The starting design was a 125-residue nanobody (VHH) set against a mostly helical patch of a PAC domain-containing protein from Pseudomonadota. Nothing was assayed: every structure and every effect on binding was predicted by a model.

Target: MAERIRTHDWSDTPLGPIEGWPQSLKTVVGMMVAAPNPMVLLWGQAGTLIYNDGYARFAGRRHPELLGMGAREGWPEIADFNDTNIRRALAGEAWSLKDQELTLDRRGSPEPTWLDLDYVPVGDESGRPAGLIVFVTETTDRVQAERRVREEAERQRQML

Starting design: QVQLQESGGGLVQAGGSLRLSCAASGHISDDSWFGWFRQAPGKEREFVGAILWSVGYTSYADSVKDRFTISRDNAKNTVYLEMNNLKPEDTAVYYCAAVDDIFTDVTNPESYDYWGQGTQVTVSS

The predicted pose of the binder on its target:
Amino acid sequence: MAERIRTHDWSDTPLGPIEGWPQSLKTVVGMMVAAPNPMVLLWGQAGTLIYNDGYARFAGRRHPELLGMGAREGWPEIADFNDTNIRRALAGEAWSLKDQELTLDRRGSPEPTWLDLDYVPVGDESGRPAGLIVFVTETTDRVQAERRVREEAERQRQML
Amino acid sequence: QVQLQESGGGLVQAGGSLRLSCAASGHISDDSWFGWFRQAPGKEREFVGAILWSVGYTSYADSVKDRFTISRDNAKNTVYLEMNNLKPEDTAVYYCAAVDDIFTDVTNPESYDYWGQGTQVTVSS
């Protein structure tokens, strides 16, 4: 992702060219790209999307087109969810969700996913919230496995 | 242009500690990354960790996480690698590297433009 971010044409985004980026934005992006965990930055009111390699793998077929999109355009199936997230973060809130179910189209058709999500507001040089960083852990396989075990136990109970 | 000089290598017993220094000469910007790499005989150069000069943000390889600490001293233009609970597997030549590009794959040796000459660390059992 580092090379792709460096060479992307940001002039058509609300961020503008990299040469004009504030140091606060450059630093957060540099840190995020260096991080091993899936992470995405939603910057400003539009939630302009920047992300690392872990998130690129999570996004599947939506990558690389997601890079530089506003949140509504990038994830239209969860646009209202992200609008709420952006408003909360720009108000200075931080919060977490465990096993949050989201239906995403990342492989050519809508699929249910389950995610642990941590939302952290990011300040600019003024110290006021200017964006939102999201830590993403996919829990789909674990949630589905637990459901299968529960359904098997319930089926066995019904047989008696 | 930046020149890098590692120091502080040597022989240490397993479970011991050692601190390496990387002295930088030249201009260091807010966009600079410093990386630590190591190379054992017959192996490829392995990422150890990196530090973003401006804010001191660090990233580590899983193999050294919780045992190694990277720090910097702005006044001395120096980056440190503090190694604790050393194991024989940590035996290698340790290299300091730098790049003036904040959007860098810090784990890839090819991303770094400047390299020190290395310092030997040997951990005996």
């Amino acid at each position: 992702m580092a090379e792709r971010i460096r060479t992307h044409d940001w002039s058509d985004t609300p961020l503008g060219p990299i040469e004009g980026w504030p140091q606060s934005l450059k630093t957060v992006v540099g840190m995020m790209v260096a991080a091993p965990n899936p992470m995405v930055l939603l910057w400003g009111q539009a939630g302009t999307l920047i992300y690392n390699d872990g998130y690129a793998r999570f996004a599947g077929r939506r990558h690389p087109e997601l890079l530089g999109m506003g949140a509504r355009e990038g994830w239209p199936e969860i646009a209202d969810f992200n609008d709420t997230n952006i408003r909360r973060a720009l108000a200075g809130e931080a919060w977490s969700l465990k096993d949050q179910e989201l239906t995403l189209d990342r492989r050519g058709s809508p699929e249910p996913t389950w995610l642990d999500l941590d939302y952290v507001p990011v300040g600019d040089e003024s110290g006021r919230p200017a964006g939102l960083i999201v830590f993403v852990t996919e829990t789909t396989d674990r949630v589905q496995a637990e459901r299968r075990v529960r359904e098997e136990a319930e089926r066995q109970r019904q047989m008696l | 242009q930046v020149q890098l000089q590692e120091s502080g290598g040597g022989l240490v017993q397993a479970g011991g500690s050692l601190r390496l220094s990387c002295a930088a000469s030249g201009h260091i910007s807010d966009d600079s990354w410093f990386g630590w790499f190591r190379q054992a005989p017959g192996k490829e150069r392995e990422f150890v960790g990196a530090i973003l000069w401006s804010v001191g943000y660090t990233s580590y390889a899983d193999s050294v996480k919780d045992r190694f600490t990277i720090s910097r001293d702005n006044a001395k233009n120096t980056v440190y690698l503090e190694m604790n609970n050393l194991k024989p597997e940590d035996t290698a030549v340790y290299y300091c590297a730098a790049v003036d590009d904040i959007f860098t794959d810090v784990t890839n040796p090819e991303s770094y433009d400047y390299w020190g000459q290395g310092t030997q660390v040997t951990v005996s059992s």

Numbering runs sequentially along each chain, with no antibody scheme. In the binder's CDR1, D31 made a hydrogen bond to target Q23 and a salt bridge with K26, while W33 rested on target A34. In CDR2, V55 lay against target T27 and Y57 against M31, and S59 hydrogen-bonded to the backbone of A34. In CDR3, D101 paired with target R6, I102 leaned on K26 and V106 on A34. Binder F103 sat among target I5, I18, W21, K26 and V29, its backbone hydrogen-bonded to R6. Mutations below are all in the binder, each made on the best design so far, the parent.

As far as predicted binding went, L52E was highly detrimental. This CDR2 leucine had only grazed target T27 and M31, yet with glutamate there was no reliable complex. A polar group may be poorly accommodated beside the methionine and the surrounding binder side chains.

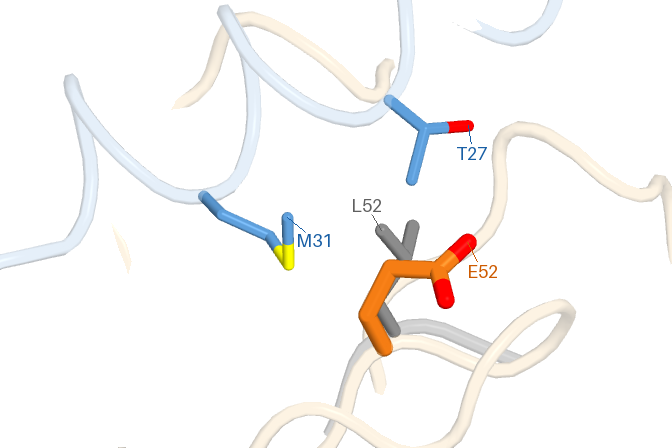
L52E beside target T27 and M31, with the old side chain in gray, the new one in orange and target residues in blue. Here and below, any dashes link polar atoms that lie close in one sampled model; a bond that most other predictions lack is treated as absent in the text.

With D30S in place, the binder was predicted to bind far more loosely. D30, in CDR1, had just brushed target Q23, and the serine variant could not be placed with confidence. So faint a contact does not explain the loss.

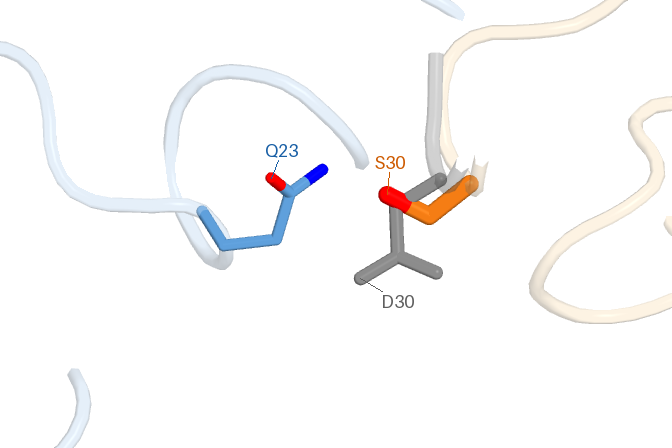
D30S with target Q23.

Introduced into the parent, D30T produced a large loss in computed binding. Threonine, like serine, replaced the carboxylate near target Q23 with a hydroxyl and left the binding mode uncertain. The aspartate may have mattered for its charge or for shaping CDR1.

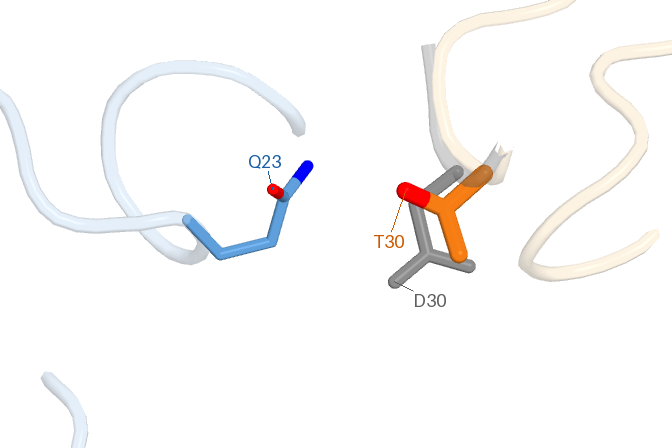
D30T with target Q23.

V106I came out about level with the parent in predicted binding. Valine in CDR3 had packed against target A34, whereas the larger isoleucine only skimmed it. The extra carbon apparently offered nothing, and valine stayed.

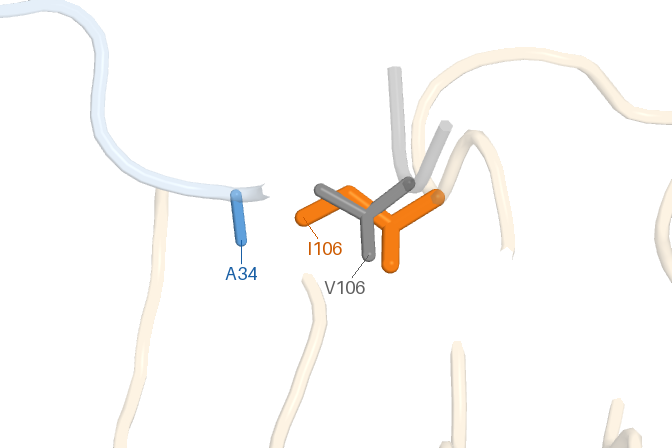
V106I with target A34.

Swapping in F103N gave a much weaker predicted binder. The phenyl ring had lain among target I5, I18, W21, V29 and the side chain of K26, and asparagine yielded no dependable pose. A small polar amide is probably a poor match for this largely nonpolar pocket.

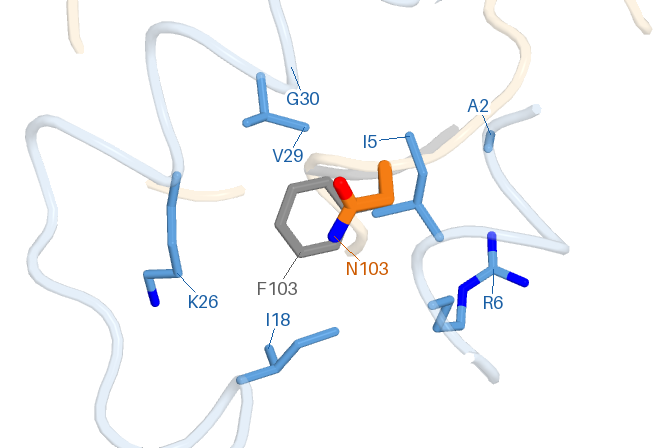
F103N, laid onto the parent's pose, with target A2, I5, R6, I18, K26, V29 and G30.

Against the parent, D105N with V106P likely lost on binding by a wide margin. In CDR3, D105 had been at the edge of target A2 and V106 against A34, and the double mutant found no convincing placement. Removing a charge or constraining the loop with proline could each have been responsible.

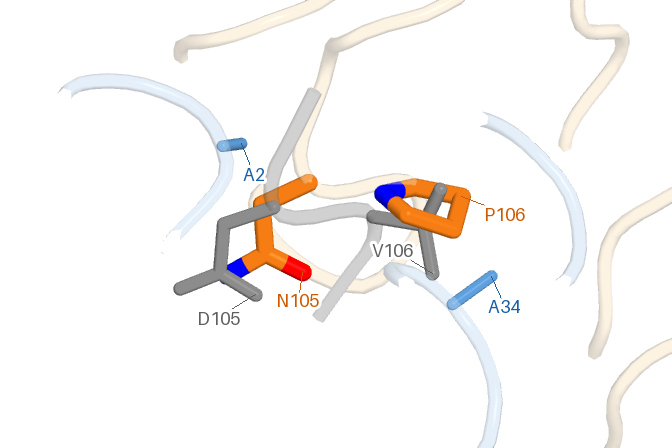
D105N and V106P with target A2 and A34.

For modelled binding, S54I together with T107Y was beneficial. In CDR2, serine had hardly reached target T27, while isoleucine packed against Q23. In CDR3, threonine had made no consistent contact, while tyrosine hydrogen-bonded to the backbone of target A34. Both larger side chains seemed to extend the interface, though their shares of the gain could not be separated. This design became the parent.

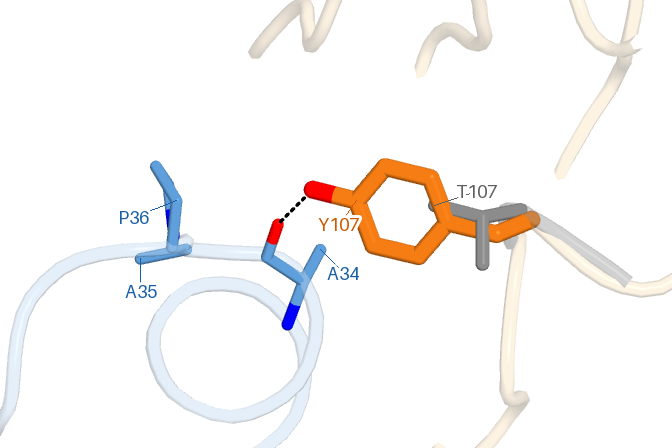
T107Y with target A34, A35 and P36.

Once D31N and I54F were introduced, the binder was expected to hold the target far more loosely. N31 kept the hydrogen bond to target Q23 but, being neutral, lost the salt bridge with K26. F54 only grazed target Q23 and T27, where isoleucine had fitted against Q23, and binder F103 lost touch with target I5. The missing charge, the bulkier ring or both may have unsettled the fit.

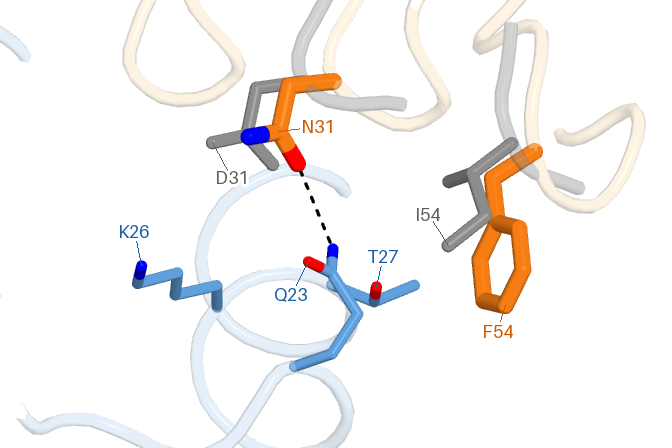
D31N and I54F with target Q23, K26 and T27.

On its own, D31Y produced a steep drop in predicted binding. Aspartate had engaged both target Q23 and K26, and with tyrosine no trustworthy complex emerged. Both designs lacking this aspartate had fared badly, consistent with a need for a compact acid beside the lysine.

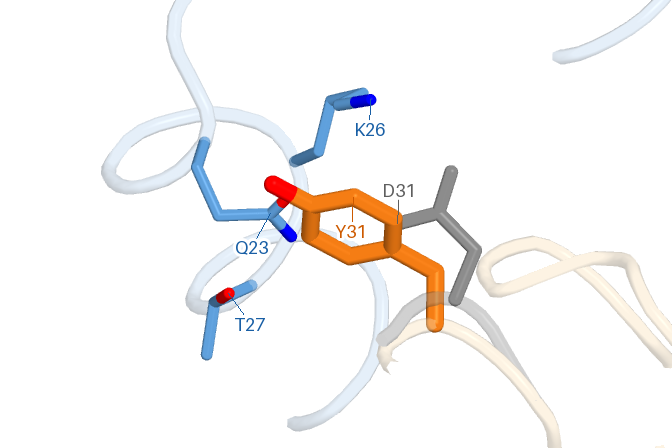
D31Y, laid onto the parent's pose, with target Q23, K26 and T27.

L52Q came out far behind the parent in computed binding. Glutamine took the place of the leucine near target T27 and M31 and, like glutamate, left the pose unresolved. Since glutamine is neutral, charge alone could not account for both results. Leucine's nonpolar shape may support CDR2 more than its light contacts suggested.

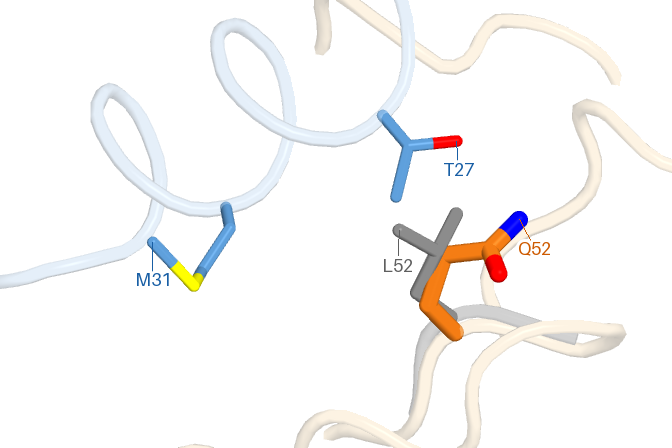
L52Q with target T27 and M31.

With Y57R swapped in, the design ended up a far weaker binder in the prediction. The CDR2 tyrosine had covered target M31, and the arginine variant had no credible position on the target. Methionine pairs well with aromatic rings, and a flexible, charged side chain was probably a poor substitute.

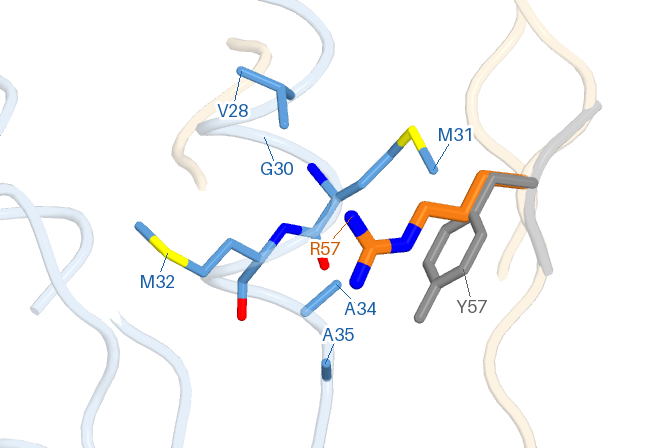
Y57R, laid onto the parent's pose, with target V28, G30, M31, M32, A34 and A35.

Compared with the parent, W33Y likely lost on binding. Tyrosine in CDR1 made a hydrogen bond to the backbone of target G30 but gave up tryptophan's packing on A34. The decline was plain, though not severe, suggesting that the broad indole surface was worth more here than the new bond.

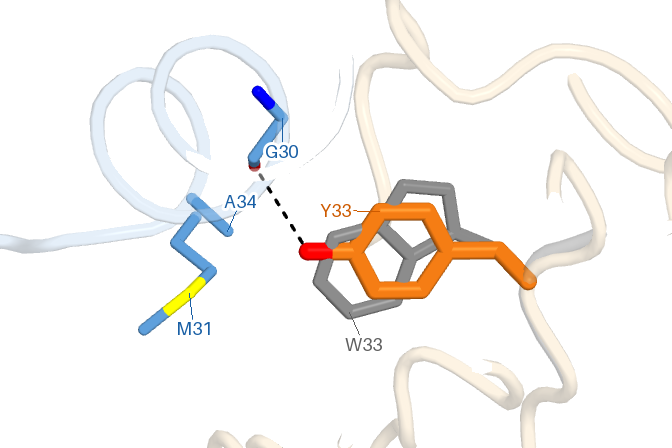
W33Y with target G30, M31 and A34.

In terms of predicted binding, F103I was beneficial. Isoleucine kept the packing on target I5, W21 and V29 and the backbone hydrogen bond to R6. It gave up I18 and K26 and instead lay against A2 and R6. Set beside the asparagine result, this suggested that the pocket needed a nonpolar side chain but not an aromatic one. I103 was carried forward.

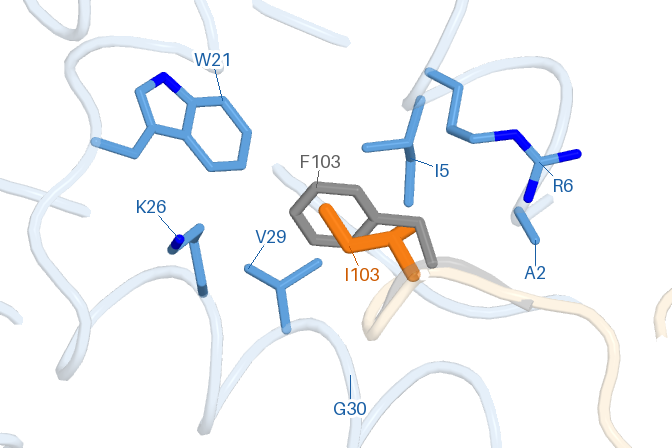
F103I with target A2, I5, R6, W21, K26, V29 and G30.

Once D101E was adopted, the binder was predicted to bind more tightly. Aspartate in CDR3 had formed a salt bridge with target R6, whereas glutamate packed against that arginine without one. The longer side chain may have settled more comfortably while keeping a negative charge nearby, but the contacts do not clearly explain the gain. This design became the parent.

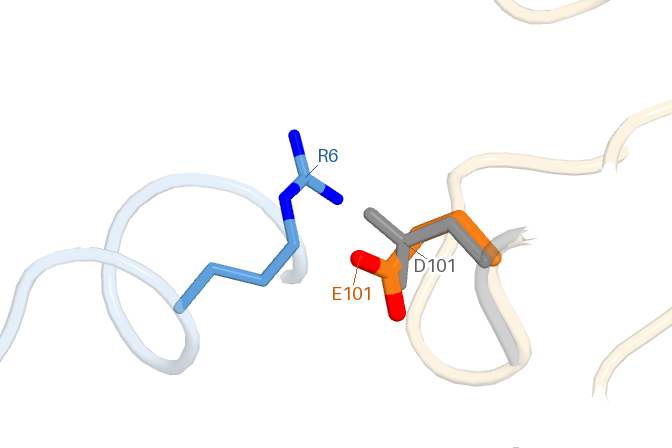
D101E with target R6.

Added to the parent, Y57R with S59L produced a large loss in modelled binding. The pair removed the ring over target M31 and the hydroxyl that bonded to the backbone of A34, and no reliable pose remained. Y57R had already been damaging alone, so the effect of S59L stayed unknown.

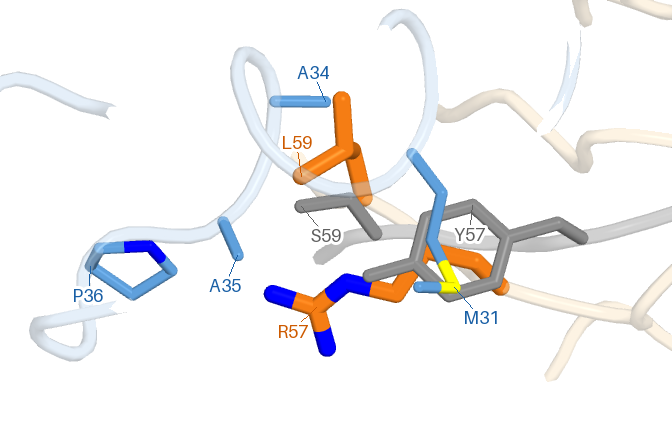
Y57R and S59L with target M31, A34, A35 and P36.

I103L with T104P came out far behind the parent in expected binding. I103 had occupied the nonpolar pocket, T104 had lightly touched target A2, R6 and V33, and the variant could not be placed confidently. Proline may have distorted CDR3 next to the backbone bond to R6, or leucine may have fitted differently; neither was tried alone.

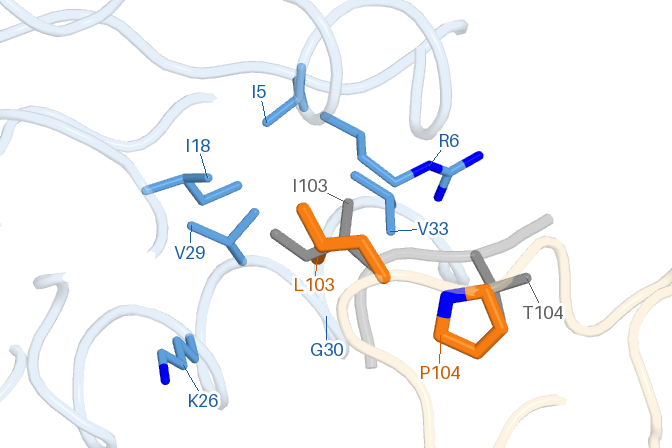
I103L and T104P with target I5, R6, I18, K26, V29, G30 and V33.

The best design overall carried S54I, D101E, F103I and T107Y. It was predicted to bind far better than the starting design, with a confidently modelled interface.

Final design: QVQLQESGGGLVQAGGSLRLSCAASGHISDDSWFGWFRQAPGKEREFVGAILWIVGYTSYADSVKDRFTISRDNAKNTVYLEMNNLKPEDTAVYYCAAVDEIITDVYNPESYDYWGQGTQVTVSS

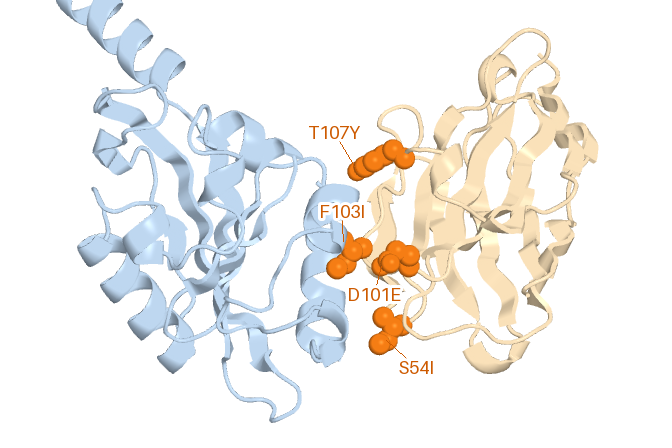
The whole final complex, with the target in pale blue, the binder in pale orange and side chains that differ from the start as orange spheres.

For this target, the predictions favor a nonpolar side chain at binder position 103, isoleucine over phenylalanine, among target A2, I5, W21 and V29, with a backbone hydrogen bond to R6. Beside R6 they prefer glutamate to aspartate at 101, and facing Q23 and K26 they favor aspartate at 31. Along the target helix from Q23 to A34, the favored arrangement is mostly nonpolar: binder I54 on Q23, V55 on T27, I102 on K26 and T27, Y57 on M31, and W33, V106 and Y107 on A34. The hydroxyl-bearing S59 and Y107 bond to the backbone of A34. I54 and Y107 were favored as a pair, and V55 and I102 were never varied.

The predictions also favor keeping binder D30 and L52, despite their faint contacts. They argue against polar residues at 52, asparagine at 103, arginine at 57, tyrosine at 31 or 33, and serine or threonine at 30. Proline at 104 or 106 and phenylalanine at 54 warrant caution, although each was seen only alongside another mutation.